User: How can an antibody grip a mostly helical patch where acidic and basic side chains lie among small hydrophobic surfaces? The target is holo-ACP synthase from Bradyrhizobium.

Target sequence: MKRRGIRYLERLFTANEIDAGTNRRDAAGFFARRFAAKEACAKALGTGITGRVGWHDIDISTDGLGAPKIALSGGALRRARRLAPKDSKISAHVSFTTARGICLAIVVVEATAVSIERIS

Starting antibody Fv: VH: EVQLVESGGGLVQPGGSLRLSCATSGFTFSDYDMSWVRQPPGKALEWLGFIEGKLFNYTTEYSASVKGRFSISRDNSQSILYLQMNTLRAEDSATYYCARNFSLLDIIEYWGQGTSVTVSS VL: DIVMTQSPSSLAVSAGEKVTMSCKSSQSLYDSDSKLNKLAWYQQKPGQSPKLLIYWASTRHSGVPDRFTGSGSGTDFTLTINGVQAEDLAVYYCKQSYDGQTFGGGTKLELK

This is the structural model for those sequences.
Amino acid sequence: MKRRGIRYLERLFTANEIDAGTNRRDAAGFFARRFAAKEACAKALGTGITGRVGWHDIDISTDGLGAPKIALSGGALRRARRLAPKDSKISAHVSFTTARGICLAIVVVEATAVSIERIS
Amino acid sequence: EVQLVESGGGLVQPGGSLRLSCATSGFTFSDYDMSWVRQPPGKALEWLGFIEGKLFNYTTEYSASVKGRFSISRDNSQSILYLQMNTLRAEDSATYYCARNFSLLDIIEYWGQGTSVTVSS
Amino acid sequence: DIVMTQSPSSLAVSAGEKVTMSCKSSQSLYDSDSKLNKLAWYQQKPGQSPKLLIYWASTRHSGVPDRFTGSGSGTDFTLTINGVQAEDLAVYYCKQSYDGQTFGGGTKLELK
């Protein structure tokens, strides 16, 4: 029975996300924010969560200052590269907000041009 | 740094008992599922069982090969994992590893160096 | 109980070659709730304790080199080492965790 609940976490979250959320005072809020962020990221990619852009292709972590970070891999990264101009840098940004028991995540996926300056 | 150090191995007669200890450090011991795995000389690894962390109330599961003879327990205040082995047989001769699971998962992440148990008359 | 069968039992290759080894289970390891195959790969170098390489069939553990790739699903799984190095000499074990936990018999990797 208890292992069945873990299976649902495994479906939605990477092992590192599960490790980061384990035994937190607000574990439910921790995972709810990451769930919202993964949904927002998949929507920003234009697909939603599908067989091509999966839950584990989007990893939500924190930096040393506690700021949320988002990393794309697998199908999510491939999708982002298809949308982006050739030779562009792909980055993704996430922000959380909570008000009146509602958790919102906003994800921006961007492609930026790489400039080459001429040396004279 | 995660450290797992097994001790208590040695020579024991068939039918005897032995308790292995695993001293842990570098992590919040009570939060983690812990496993015991053995390896007879020159042979494959064999999972023996685990004891869950705090979230699942420290319950245990055992492989069929040792169920009823072996018992896993933990002392969360001292960060020590135990394996009580009773009614030992020659086929229980092996290196015994203490191991920490990856978070809540059924994945073994860190392994100790092992302690040797020989069951012989 | 789930039986795990690894093949070959040993193999020898030259440095830089690609190595593929097989792990087969007597039952599907695909868990419909998690959508994951409950299969892990471990490396045990001579005289050392085992080390986690891959979990969930294809996810590399932190610090594991990219040359290690896990694949497969259901009952058939493969570990691939793309460009074997001297430090990869080891016995490789698969382990199922779908129902209880069971290691395979191991595949010993040697250099020619």
């Amino acid at each position: 029975m208890k292992r069945r609940g873990i299976r649902y976490l495994e479906r939605l979250f990477t092992a590192n996300e599960i490790d980061a959320g384990t035994n937190r005072r607000d574990a439910a809020g921790f995972f709810a924010r990451r769930f919202a962020a993964k949904e927002a990221c998949a929507k920003a990619l234009g697909t939603g969560i599908t067989g091509r852009v999966g839950w584990h292709d989007i990893d939500i972590s924190t930096d040393g200052l506690g700021a949320p970070k988002i990393a794309l891999s697998g199908g999510a990264l491939r999708r982002a590269r298809r949308l982006a101009p050739k030779d562009s840098k792909i980055s993704a940004h996430v922000s959380f907000t909570t008000a009146r028991g509602i958790c919102l995540a906003i994800v921006v996926v961007e492609a930026t041009a790489v400039s080459i300056e001429r040396i004279s | 740094e995660v450290q797992l150090v097994e001790s208590g191995g040695g020579l024991v007669q068939p039918g005897g008992s032995l308790r292995l200890s695993c001293a842990t450090s570098g992590f919040t011991f009570s939060d983690y599922d812990m496993s015991w795995v053995r390896q007879p000389p020159g042979k494959a690894l064999e999972w023996l069982g685990f004891i869950e962390g705090k979230l699942f109330n420290y319950t245990t599961e055992y492989s069929a090969s040792v169920k009823g003879r072996f018992s896993i327990s933990r002392d969360n205040s001292q960060s020590i994992l135990y394996l009580q082995m009773n009614t030992l047989r020659a086929e229980d001769s092996a290196t015994y590893y203490c191991a920490r699971n990856f978070s809540l998962l059924d994945i073994i992440e860190y392994w100790g160096q092992g302690t040797s148990v020989t069951v012989s008359s | 109980d789930i039986v795990m069968t690894q093949s070959p039992s040993s193999l020898a290759v030259s440095a830089g070659e690609k190595v593929t080894m097989s792990c087969k289970s007597s039952q599907s390891l695909y868990d419909s709730d998690s959508k994951l195959n409950k299969l892990a790969w471990y490396q045990q170098k001579p005289g050392q304790s085992p080390k986690l390489l891959i979990y969930w069939a294809s996810t590399r553990h932190s610090g594991v080199p990219d040359r290690f790739t896990g694949s497969g699903s259901g009952t058939d799984f493969t570990l691939t080492i793309n460009g074997v190095q001297a430090e990869d000499l080891a016995v490789y074990y698969c382990k199922q965790s779908y129902d209880g936990q069971t290691f395979g018999g191991g595949t010993k990797l040697e250099l020619k």

Reply: It has to cover nonpolar surface while accommodating charges of both signs. The structures here are modeled, so every effect on binding is a prediction rather than a measurement. Antibody residues are marked heavy or light, and unmarked residues are the target's. Numbering runs sequentially along each chain.

User: What comes of heavy Asp31Phe with heavy Phe102Tyr?

Reply: The pair ranks lower than the start, which remains the working design. Originally, heavy Asp31 rests against Asn23, and heavy Phe102 against Ala15 and Asp19. Added bulk may crowd either spot, but the variant cannot be placed reliably.

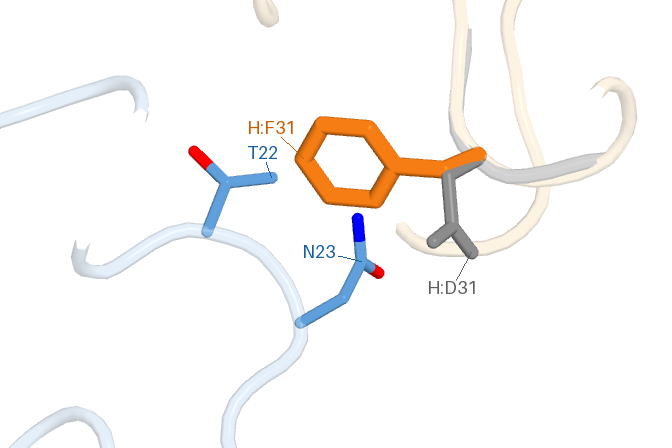
Heavy Asp31Phe is overlaid on the earlier pose near Thr22 and Asn23, with the old side chain gray, the new one orange and target residues blue. Dashes in these pictures mark polar contacts in a single prediction; the text follows the consensus of the predictions, so the two can differ.

User: And heavy Tyr32Arg with light Asp31Asn?

Reply: This is a poorer predicted binder, with an uncertain pose. Beforehand, heavy Tyr32 grazes Asp19, and light Asp31 forms a salt bridge with Arg7. Neutral asparagine cannot keep that bridge, though either replacement could be responsible.

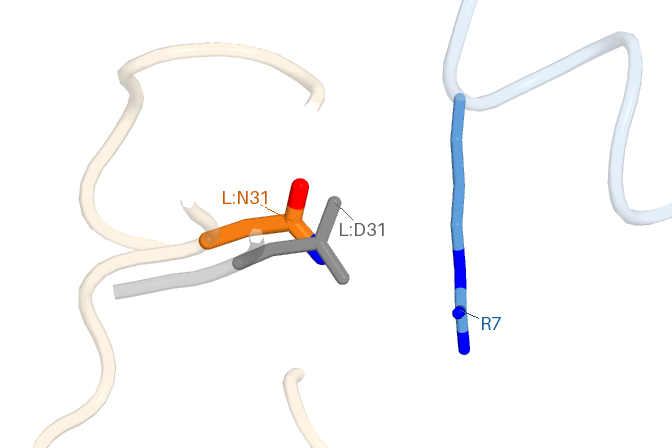
Light Asp31Asn is shown beside Arg7.

User: What about heavy Glu109Ala with light Lys35Gln?

Reply: It scores above the start, and both replacements carry forward. Light Lys35 in CDR-L1 lies against the similarly positive Arg11, whereas glutamine only brushes it, plausibly easing repulsion. Heavy position 109 has no steady target contact in either form, but heavy Arg100 gains a salt bridge to Asp19, which may also help.

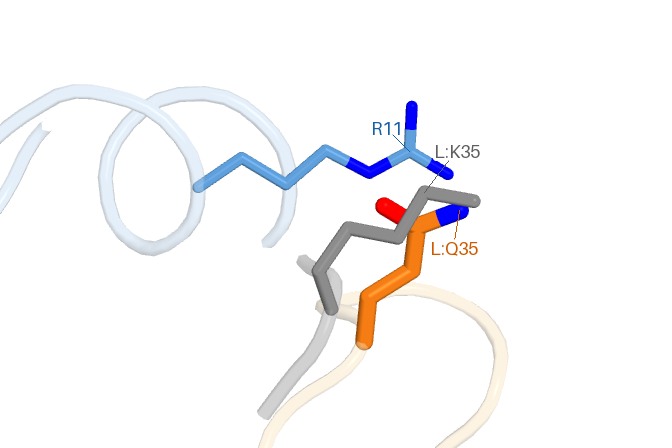
Light Lys35Gln is shown beside Arg11.

User: How does light Leu36Val with light Tyr55Trp fare?

Reply: This step ranks far lower than the working design. There, light Leu36 touches Glu10, and the framework residue light Tyr55 hydrogen-bonds to the backbone of Ala15. Valine's shorter reach and the lost tyrosine hydroxyl are possible causes, with no dependable pose to check them against.

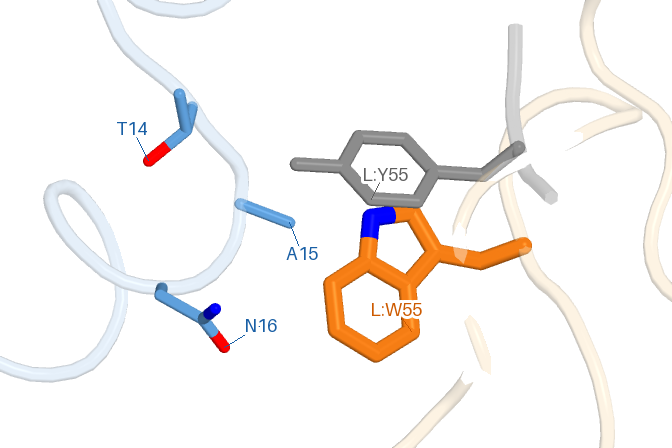
Light Tyr55Trp appears with Thr14, Ala15 and Asn16.

User: And light Asp31Glu with light His61Gln?

Reply: The result is a better predicted binder and becomes the working design. The longer light Glu31 keeps the Arg7 salt bridge and also lies against that side chain. In CDR-L2, light Gln61 hydrogen-bonds to Asn16, which histidine scarcely reaches. Either could account for the gain.

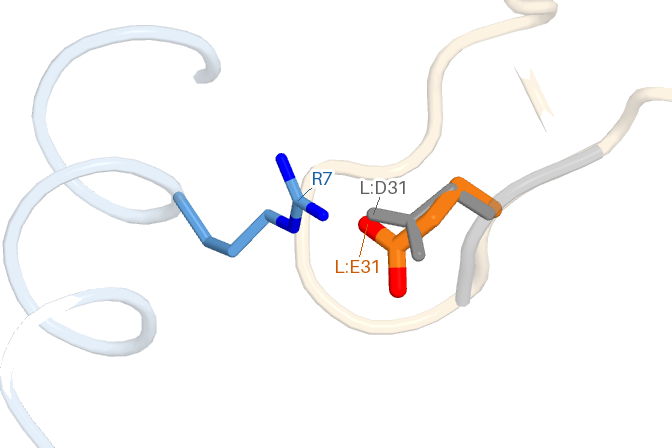
Light Asp31Glu is shown beside Arg7.

User: What happens with heavy Leu105Tyr and light Trp56Arg?

Reply: Together they score far below the working design. Heavy Leu105 sits among Glu10, Ala15 and Ile18, while light Trp56 covers Glu10, Thr14 and His56. No convincing pose emerges for the variant; a bulky phenol and a flexible cation may both disturb this packing.

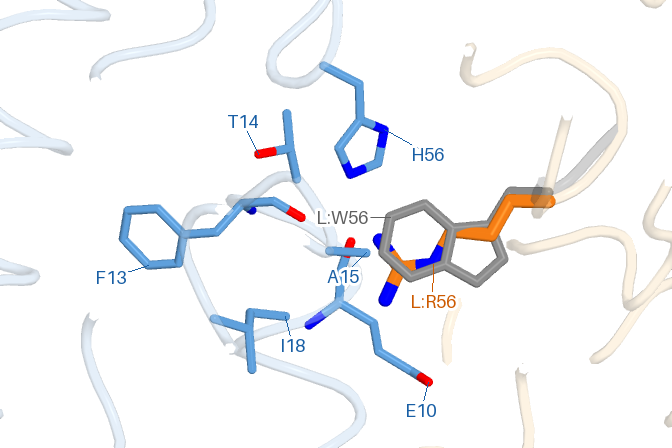
Light Trp56Arg is overlaid on the earlier pose near Glu10, Thr14, Ala15 and His56.

User: What about heavy Leu55Thr with light Glu31Thr?

Reply: They rank about level with the working design and are not kept. Heavy position 55 trades a backbone hydrogen bond to Lys2 for contact with Met1. Light Thr31 lets go of Arg7, but light Asp33 forms a salt bridge to it, perhaps compensating.

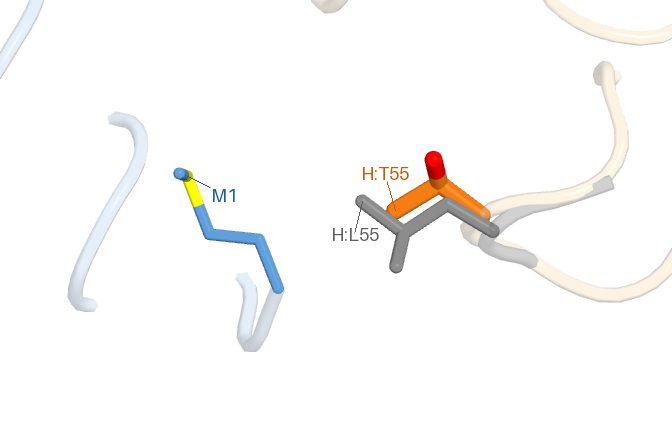
Heavy Leu55Thr is shown beside Met1.

User: And heavy Ser103Arg with light Leu36Arg?

Reply: That gives a much poorer predicted binder. Heavy Ser103 hydrogen-bonds to Thr22 and, through its backbone, to Asp19; light Leu36 lies against Glu10 and His56. Despite the nearby acids, arginine may be too large, though the variant's placement is unresolved.

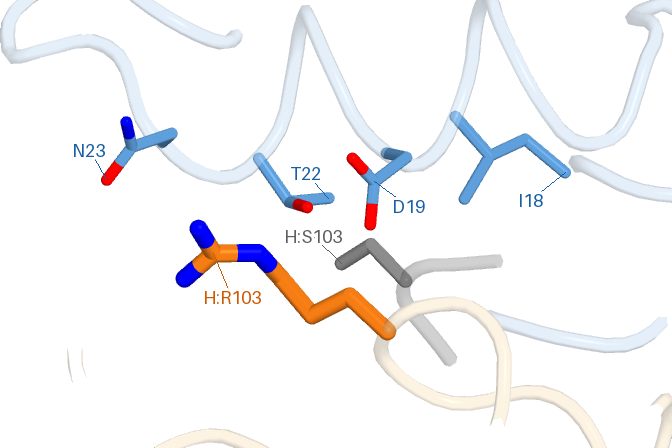
Heavy Ser103Arg appears with Ile18, Asp19, Thr22 and Asn23.

User: What does heavy Phe56Lys do alone?

Reply: It ranks higher and joins the working design. The CDR-H2 phenylalanine touches Lys2, Arg3 and Ile6, while lysine makes no lasting contact. Elsewhere, heavy Glu52 loses its Arg3 salt bridge, heavy Asp106 no longer sits near the like-charged Glu10, and light Ser34 gains contact with Glu10. Reduced repulsion may contribute, but the contacts do not clearly explain the gain.

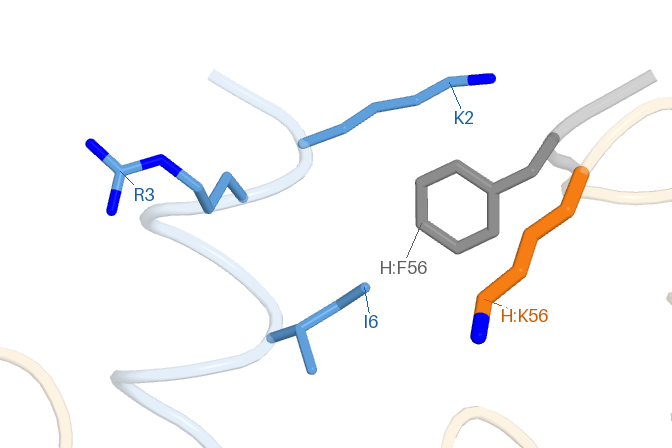
Heavy Phe56Lys appears with Lys2, Arg3 and Ile6.

User: And heavy Phe102Ser?

Reply: This replacement scores far below the working design. The ring in CDR-H3 spans Ala15, Asn16 and Asp19, whereas serine offers just a hydrogen bond to Asp19. The heavy Arg100 salt bridge and light Gln61 hydrogen bond also disappear, suggesting that the ring both covers surface and supports neighboring polar contacts.

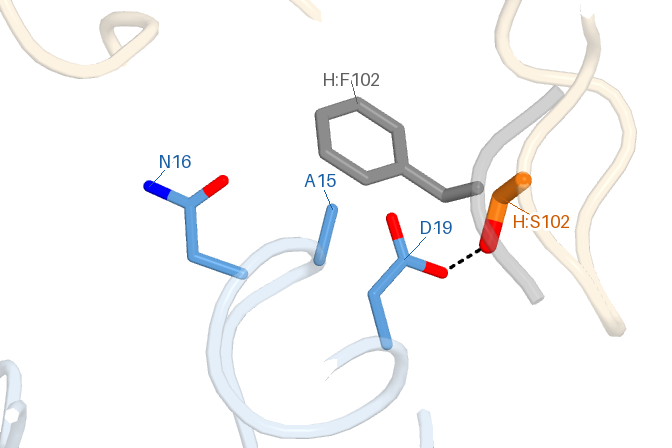
Heavy Phe102Ser appears with Ala15, Asn16 and Asp19.

User: How about heavy Ser103Ile with light Ser34Thr?

Reply: The step ranks lower. Heavy Ile103 keeps the backbone bond to Asp19 and adds contact with Ile18 and Thr22, but lacks serine's hydrogen bond to Asn23. Light Thr34 touches Arg7 and Glu10 as serine does. Branching at either position may unsettle the fit, since light Leu36 also loses contact with His56.

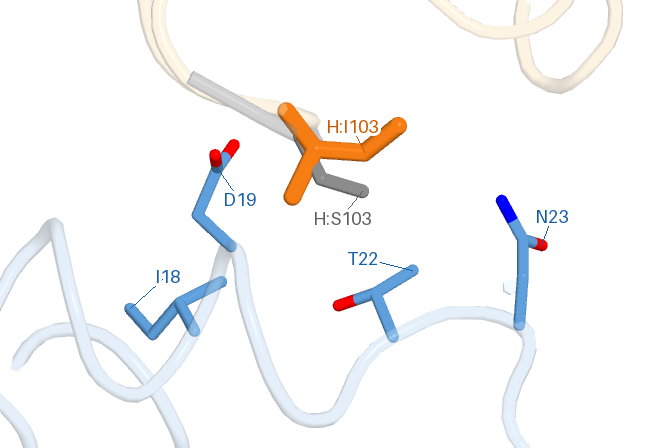
Heavy Ser103Ile appears with Ile18, Asp19, Thr22 and Asn23.

User: What about heavy Leu105Tyr by itself?

Reply: It is a far poorer predicted binder, so this replacement is damaging even with light Trp56 intact. The variant has no trustworthy pose, but leucine's niche among Glu10, Ala15 and Ile18 is probably too tight for tyrosine.

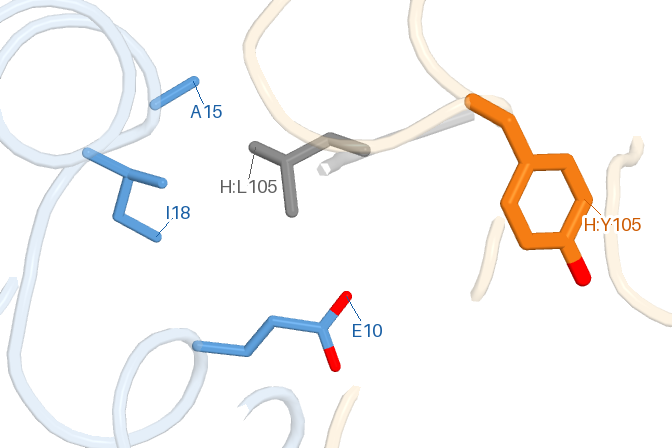
Heavy Leu105Tyr is overlaid on the earlier pose near Glu10, Ala15 and Ile18.

User: And heavy Arg100Asp with light Leu36Phe?

Reply: These rank far lower. Aspartate would put a negative charge where heavy Arg100 pairs with Asp19, and phenylalanine could crowd light Leu36's place against Glu10 and His56. Both explanations are tentative without a reliable pose.

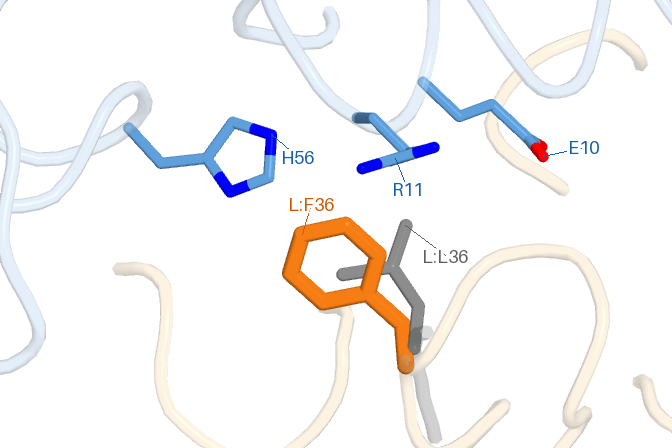
Light Leu36Phe is overlaid on the earlier pose near Glu10, Arg11 and His56.

User: What follows from heavy Ser103Gly with light Trp56Asn?

Reply: The variant scores below the working design. Heavy Gly103 retains the backbone bond to Asp19 but loses the bond to Asn23. Light Asn56 merely skims Glu10, giving up tryptophan's broad cover of Glu10, Thr14 and His56. Either loss could matter.

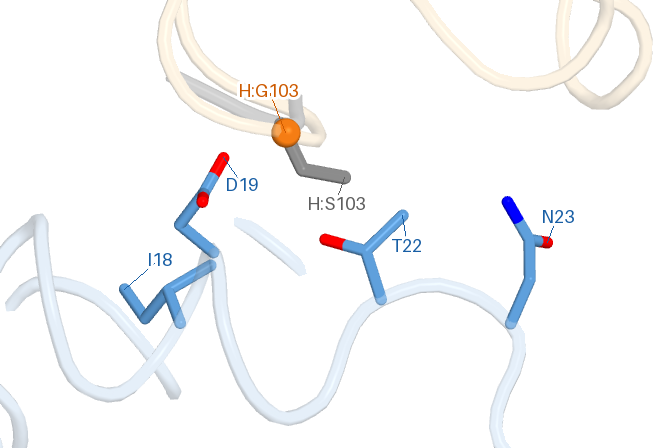
Heavy Ser103Gly appears with Ile18, Asp19, Thr22 and Asn23.

User: And heavy Asp31Gly?

Reply: The ranking is essentially unchanged, so the working design stays. Aspartate leans on Asn23, while glycine hydrogen-bonds to it through the backbone, suggesting that this CDR-H1 side chain is dispensable.

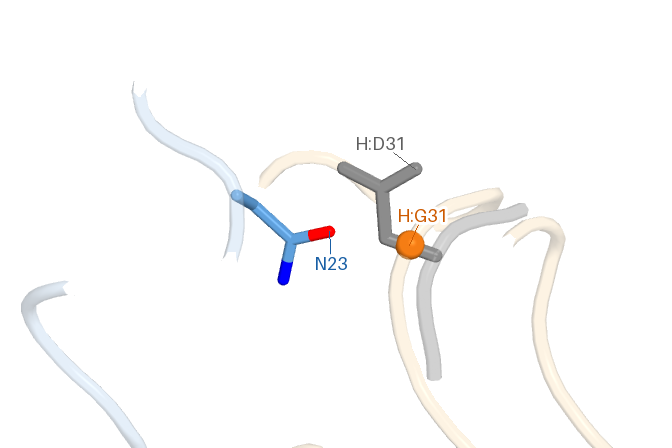
Heavy Asp31Gly is shown beside Asn23.

User: Which design is best overall?

Reply: The one carrying heavy Phe56Lys, heavy Glu109Ala, light Asp31Glu, light Lys35Gln and light His61Gln. It is a far better predicted binder than the start, with moderate confidence in its modeled interface.

Final sequence: VH: EVQLVESGGGLVQPGGSLRLSCATSGFTFSDYDMSWVRQPPGKALEWLGFIEGKLKNYTTEYSASVKGRFSISRDNSQSILYLQMNTLRAEDSATYYCARNFSLLDIIAYWGQGTSVTVSS VL: DIVMTQSPSSLAVSAGEKVTMSCKSSQSLYESDSQLNKLAWYQQKPGQSPKLLIYWASTRQSGVPDRFTGSGSGTDFTLTINGVQAEDLAVYYCKQSYDGQTFGGGTKLELK

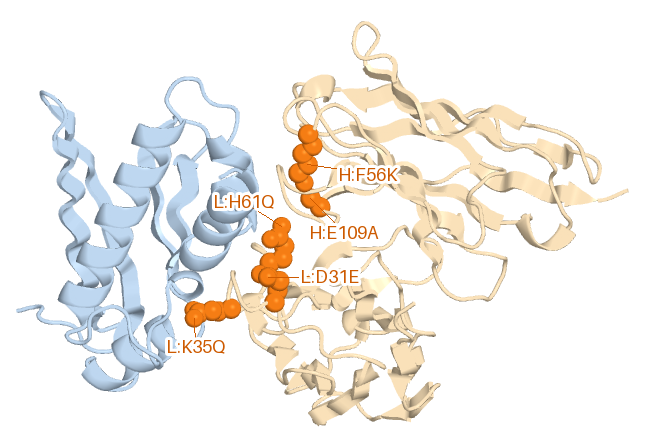
The final complex shows the target in pale blue and the binder in pale orange, with side chains that differ from the start as orange spheres.

User: What does this target want from a binder?

Reply: The predictions favor closely fitted hydrophobic side chains in CDR-H3: phenylalanine at heavy 102 over Ala15, Asn16 and Asp19, and leucine at heavy 105 against Glu10, Ala15 and Ile18. Single replacements support both, and also favor lysine over phenylalanine at heavy 56.

Paired replacements point less firmly to a small polar serine at heavy 103, and to light Leu36, light Tyr55 and light Trp56 for packing. Around these, the favored design pairs heavy Arg100 with Asp19, a CDR-L1 acid with Arg7, and light Gln61 with Asn16, while keeping light 35 neutral beside Arg11.

The predictions argue most clearly against serine at heavy 102 and tyrosine at heavy 105. More tentatively, they disfavor bulk at heavy 103 and charge reversal at heavy 100.